The target is the bacterial CRISPR-associated endoribonuclease Cas2.

Target sequence: MYVIITYDVGEKRVGKVCRKLKEYLTWTQNSVFEGEISKTQLLKCLAELERIIISNEDSVYFYEVNNPRHIKKKVMGVEKSFEELFL

Starting minibinder sequence: SGLISDLMEIMKEIIEKNKGNYEKGMSLLKEAFDKQFGAGAKDGSKEAVKLLRKLLIEVFEELHEEAKNQ

The predicted pose of the binder on its target:
């Protein structure tokens, strides 16, 4: 299945969430990951994220995409890289 | 020690103990889910609970089918 995951987590935990998501998905922009993933791997990812986040402070959003070929990505302004955002 | 982790372990045990009996295994999984979310999962969104339930059922179906083919 193809998914897009976005998150809004506290500064103390955002690094751990980012590193965890990088194990399963591809970074596309700040606080956004996406890619093809199996249902079993997604469940493992959710279980690991559950141990990192604080449910009444943090949010993680999941978008299931039926046809990723229809996603067209454009940028206005400067395009950021993963390393520029975390260095 | 999270809700999702606990349900995944329960699912693995159900599959191991009920090989070849899909209906019993699925019934036990749904009972385990309802027990976890019937007791105290009211601070989660209804959509998050629906997603988790869908994923668990679909993963159970996949793992049950794999266990039959071993």
């Amino acid at each position: 299945m193809y998914v897009i995951i976005t998150y809004d987590v506290g500064e103390k935990r955002v690094g751990k969430v980012c590193r965890k998501l990088k194990e399963y998905l591809t970074w596309t922009q700040n606080s956004v990951f996406e890619g093809e993933i199996s249902k079993t791997q997604l469940l493992k990812c959710l279980a690991e994220l559950e141990r990192i986040i604080i449910s009444n402070e943090d949010s993680v959003y999941f978008y299931e995409v039926n046809n990723p070929r229809h996603i067209k990505k454009k940028v206005m302004g400067v395009e950021k890289s993963f390393e520029e955002l975390f260095l | 020690s999270g809700l999702i982790s606990d349900l995944m372990e329960i699912m693995k045990e159900i599959i191991e103990k009920n090989k070849g009996n899909y209906e019993k295994g699925m019934s036990l999984l749904k009972e385990a889910f309802d027990k976890q979310f019937g007791a105290g999962a009211k601070d989660g969104s209804k959509e998050a609970v629906k997603l988790l339930r869908k994923l668990l059922i679909e993963v159970f179906e996949e793992l049950h089918e794999e266990a039959k083919n071993q």

All structures and outcomes described here were computed, and none has been tested at the bench.

## Mutant 1: L51E

L51E, in the binder's third helix, left predicted binding about the same, so the starting design remained the baseline. Leucine and glutamate both lay against target Phe62. Since a charged side chain could stand in for it, the leucine was probably contributing little.

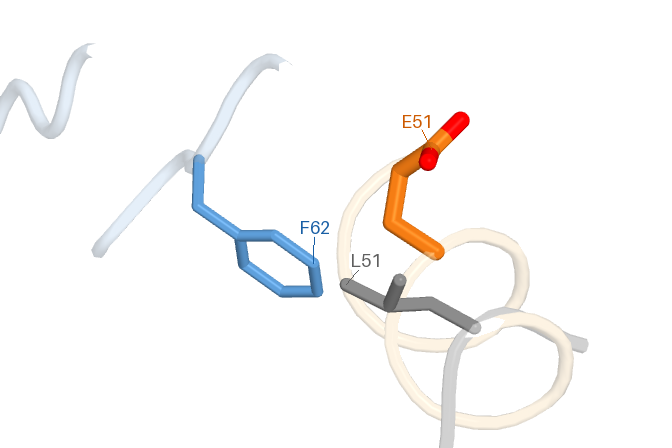
L51E beside target Phe62, with the old side chain in gray, the new one in orange and the target residue in blue. Each close-up shows one of several predicted models, with close polar atoms joined by dashes; the text goes by what most predictions agree on, which may be fewer bonds.

## Mutant 2: M8V

M8V, in the first helix, made no real difference to computed binding and was not kept. Met8 reached target Leu43 and Lys44, whereas the shorter valine reached only Leu43, suggesting that the lysine contact was dispensable.

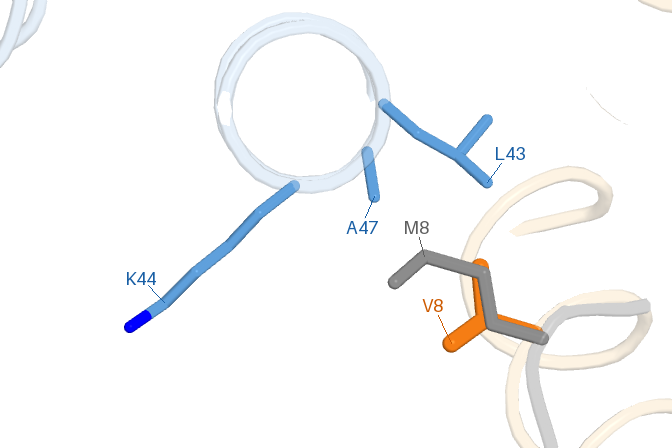
M8V with target Leu43, Lys44 and Ala47.

## Mutant 3: E62Y

With E62Y, in the third helix, the modelled interface deteriorated, and the baseline stood. Binder Glu62 had only grazed target Lys39 and Thr40. The mutant could not be placed reliably on the target, so the contacts offered no explanation.

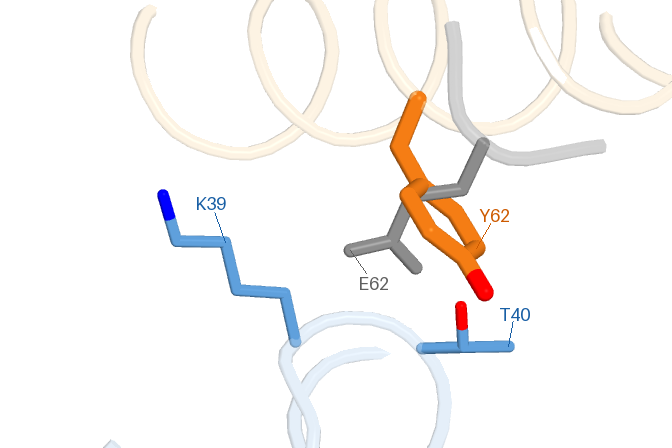
E62Y with target Lys39 and Thr40.

## Mutant 4: I4P

The I4P mutant was predicted to bind more weakly and was set aside. Ile4, near the start of the binder's first helix, rested against target Leu46, Ala47 and Glu50, and its backbone hydrogen-bonded to Glu50. Proline has no amide hydrogen to donate, which may have mattered, but its binding mode was too uncertain to tell.

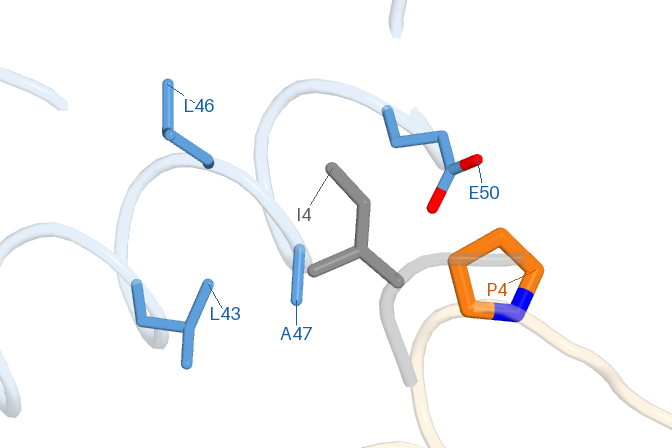
I4P superimposed on the baseline pose, with target Leu43, Leu46, Ala47 and Glu50.

## Mutant 5: I4T

Computed binding went down with I4T, so the isoleucine stayed. Again no dependable pose emerged. Threonine keeps the backbone amide and the branched shape but is smaller and polar, which hinted that hydrophobic packing around target Leu46 and Ala47 mattered in its own right.

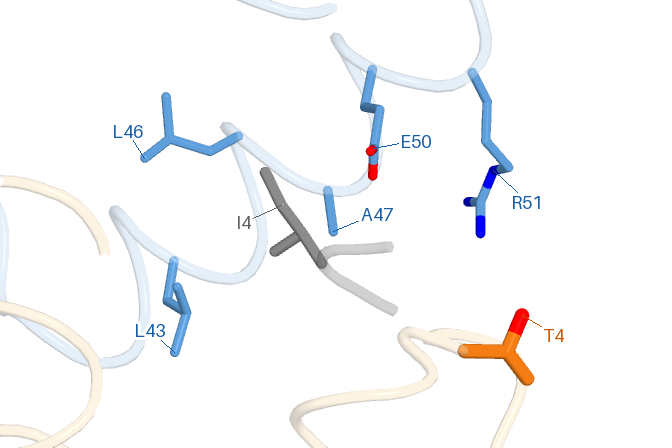
I4T overlaid on the baseline pose, with target Leu43, Leu46, Ala47, Glu50 and Arg51.

## Mutant 6: L51F

L51F improved the modelled interface greatly and became the baseline. Where the leucine had leaned on target Phe62, the ring lightly brushed target Leu42, Leu46 and Glu64, and binder Val59 gained a contact with target Thr40. Such light contacts hardly accounted for so large a gain. Possibly the broader hydrophobic side chain seated the whole third helix better.

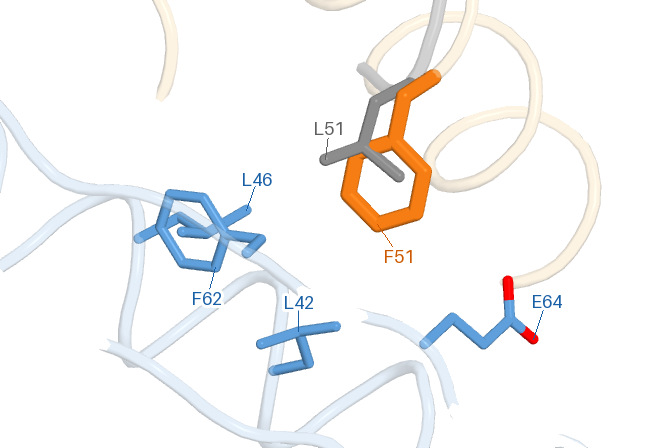
L51F among target Leu42, Leu46, Phe62 and Glu64.

## Mutant 7: E62L

E62L was computed to be neutral and was not carried forward. In this baseline binder Glu62 just skimmed target Thr40, while the leucine settled against target Lys39. Extra packing at this edge of the interface apparently added little.

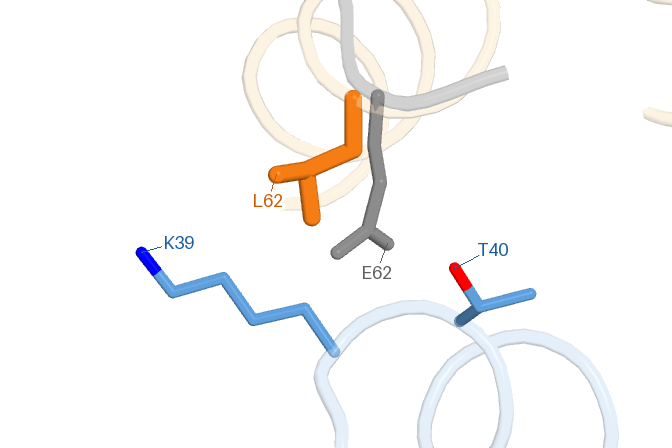
E62L beside target Lys39 and Thr40.

## Mutant 8: I4F

The I4F mutant was expected to be a far weaker binder and was dropped. Ile4 had been nestled among target Leu43, Leu46, Ala47 and Glu50, and with phenylalanine there was no trustworthy pose to inspect. Hydrophobicity alone seemed insufficient at this position.

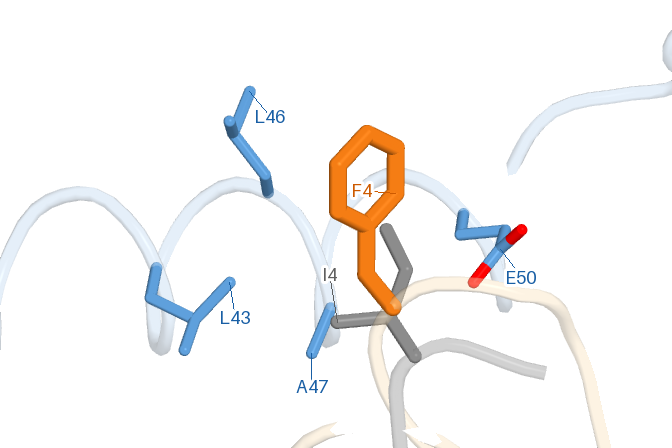
I4F with target Leu43, Leu46, Ala47 and Glu50.

## Mutant 9: V59L

V59L, in the third helix, sent computed binding sharply down, and the valine was retained. Val59 touched target Lys39, Thr40 and Leu43, and leucine lost the Lys39 contact. Elsewhere binder Met8 came away from target Lys44, and a salt bridge gained between binder Lys54 and target Glu64 did not compensate. The longer side chain may have disturbed a close fit between the helices.

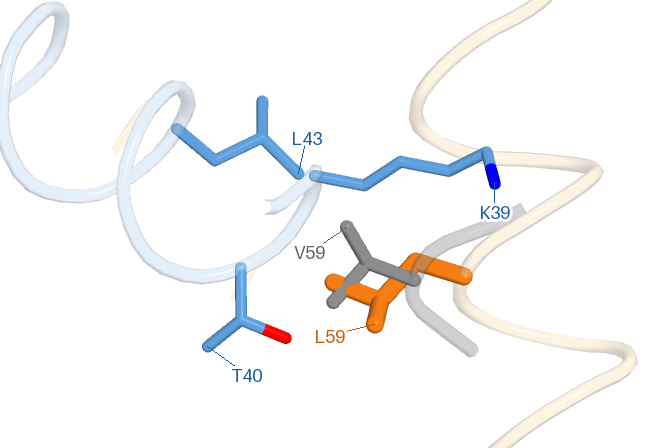
V59L with target Lys39, Thr40 and Leu43.

## Mutant 10: G44Y

With G44Y, in the loop before the third helix, the design was predicted to bind more tightly, and the substitution joined L51F in the baseline. Gly44 had made no lasting contact, but the tyrosine hydrogen-bonded to target Glu50. Binder Asp43 also gained packing and a hydrogen bond with target Ser55, and binder Phe51 reached target Met1. A long side chain with a hydroxyl donor suits an exposed carboxylate, and it probably helped bring the loop into the interface.

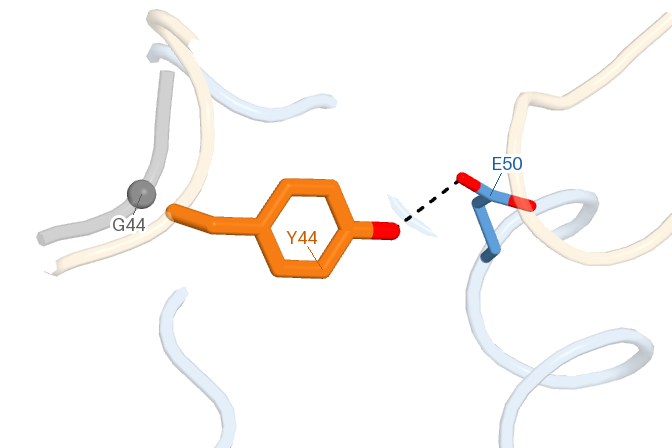
G44Y beside target Glu50.

## Mutant 11: L3K

L3K, at the start of the first helix, was computed to be favorable, making the baseline L3K+G44Y+L51F. Both residues made the same backbone hydrogen bond to target Glu50, so the contacts did not explain the gain. A positive charge near that glutamate, or the removal of an exposed hydrophobic group, might have helped, though no salt bridge appeared.

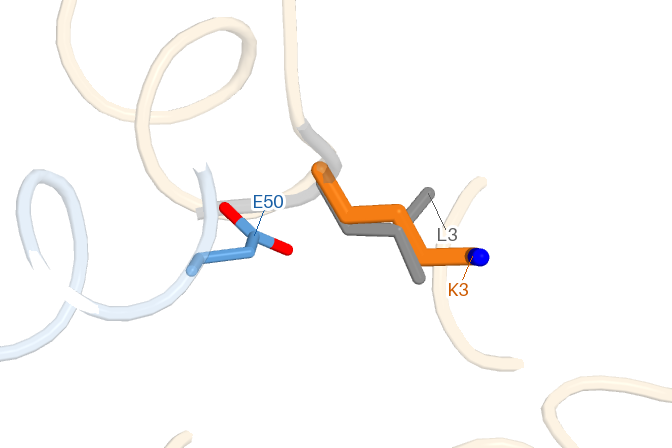
L3K beside target Glu50.

## Mutant 12: M8L

Predicted binding held steady with M8L, and the baseline kept its methionine. Leucine covered target Leu43 and Lys44 just as Met8 had. Together with the valine result, this suggested a position that accepts several aliphatic shapes.

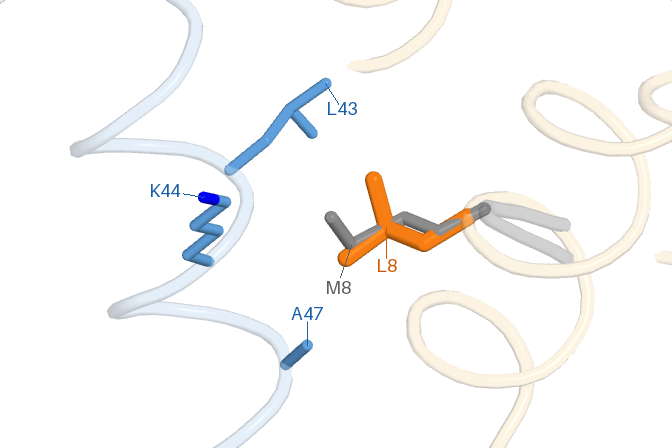
M8L with target Leu43, Lys44 and Ala47.

## Mutant 13: L56F

The modelled interface neither improved nor deteriorated with L56F, in the third helix, and the substitution was left out. Leu56 had been only in glancing contact with target Leu43. The ring engaged it more fully, but binder Ile4 lost its own contact with that residue, so the two changes may have cancelled.

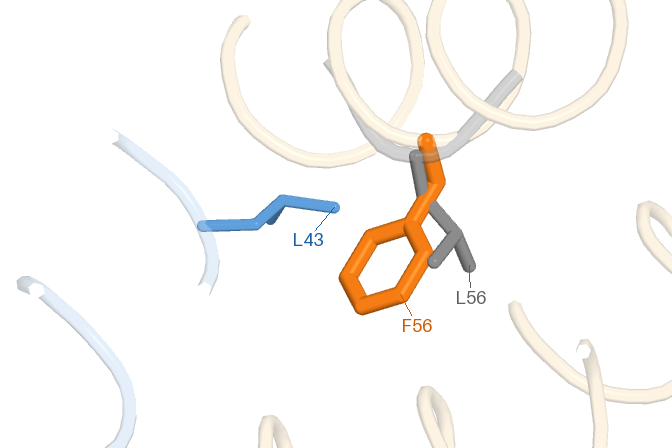
L56F beside target Leu43.

## Mutant 14: I4Y

The I4Y mutant was expected to bind about as well as the baseline, which stayed in place. Tyrosine kept target Leu43, Ala47 and the backbone hydrogen bond to Glu50, but gave up packing against Leu46 and Glu50. Binder Ser5 perhaps made up the difference, gaining contacts with target Ala47 and Arg51 and a backbone hydrogen bond to Glu50. Phenylalanine had been tried on an earlier baseline, so the contrast could not be assigned to the hydroxyl alone.

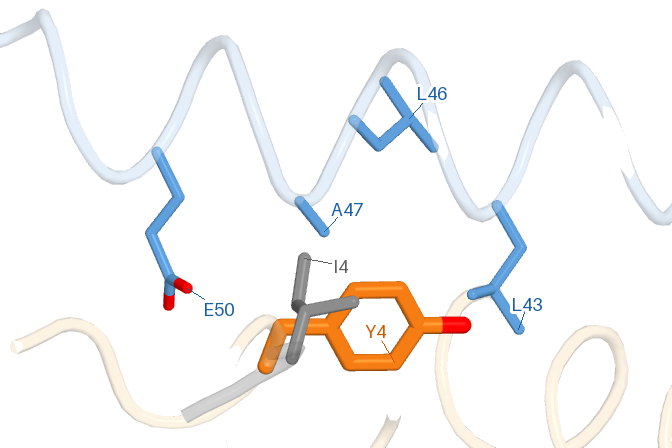
I4Y with target Leu43, Leu46, Ala47 and Glu50.

## Mutant 15: A48W

A48W, early in the third helix, left computed binding essentially unchanged and was not adopted. Ala48 touched target Phe62. Tryptophan added target Leu46, and binder Glu62 gained a hydrogen bond to target Thr40. However, binder Phe51 lost target Met1, Leu42 and Glu64, as though the indole had gained ground at its neighbour's expense.

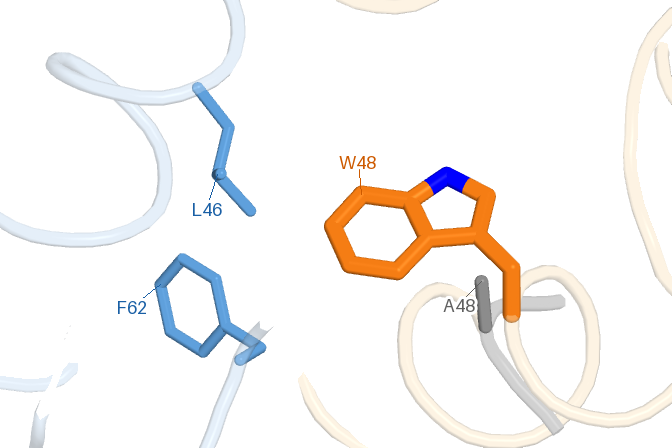
A48W with target Leu46 and Phe62.

## Mutant 16: I4T

I4T, now on the L3K+G44Y+L51F baseline, was computed to be unfavorable and was discarded. Threonine kept the backbone hydrogen bond to target Glu50 and added one from its side chain, but of the isoleucine's packing partners only target Ala47 remained. The polar bond apparently could not repay the loss of target Leu43 and Leu46.

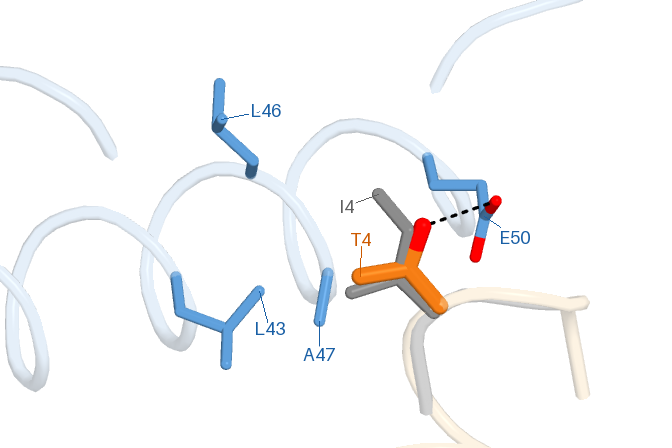
I4T with target Leu43, Leu46, Ala47 and Glu50.

## Mutant 17: I4W

With I4W the design was predicted to bind more weakly, so Ile4 remained. Tryptophan no longer packed against target Glu50, but it kept the isoleucine's other contacts and hydrogen-bonded to the backbone of target Leu43. Binder Ser5 also gained a backbone hydrogen bond to target Glu50 and a contact with Arg51. These contacts gave no clear reason for the decline, although the indole may have been awkward to accommodate.

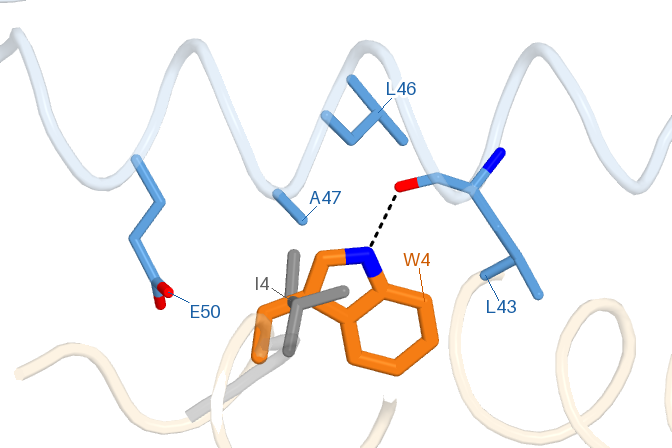
I4W with target Leu43, Leu46, Ala47 and Glu50.

## The final design and what the predictions favor

The best design was L3K+G44Y+L51F, predicted to bind far more tightly than the starting one.

Final sequence: SGKISDLMEIMKEIIEKNKGNYEKGMSLLKEAFDKQFGAGAKDYSKEAVKFLRKLLIEVFEELHEEAKNQ

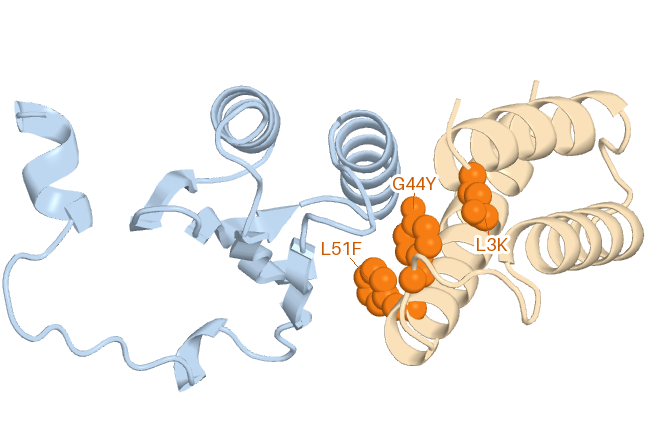
The whole final complex, with the target in pale blue, the binder in pale orange and the L3K+G44Y+L51F side chains as orange spheres.

The predictions favored a binder that laid aliphatic side chains along the target helix running from Lys39 to Arg51, with binder Ile4, Met8, Leu55 and Val59 converging on target Leu43. Shape mattered most at binder positions 4 and 59, where the beta-branched isoleucine and valine were never bettered, while position 8 accepted methionine, leucine or valine. The largest gain came from phenylalanine at binder position 51, which in the final model bridged target Leu42 on the helix and Met1, Phe62 and Glu64 on the strands. Beside it, alanine was enough at position 48.

Around this core, the models favored polar partners. Target Glu50 took hydrogen bonds from the backbone of binder residues 3 and 4 and from binder Tyr44, and lysine was preferred to leucine at position 3. Binder Ser5 hydrogen-bonded to target Arg51, binder Asp43 rested on target Ser55, and binder Glu58 formed a salt bridge with target Lys39.

The predictions argued against leucine at binder position 59, tyrosine at 62, and proline, threonine, phenylalanine or tryptophan at 4, where only tyrosine matched isoleucine. Extra bulk at 48 or 56 brought no computed benefit, and in both cases the new contacts came with the loss of existing ones.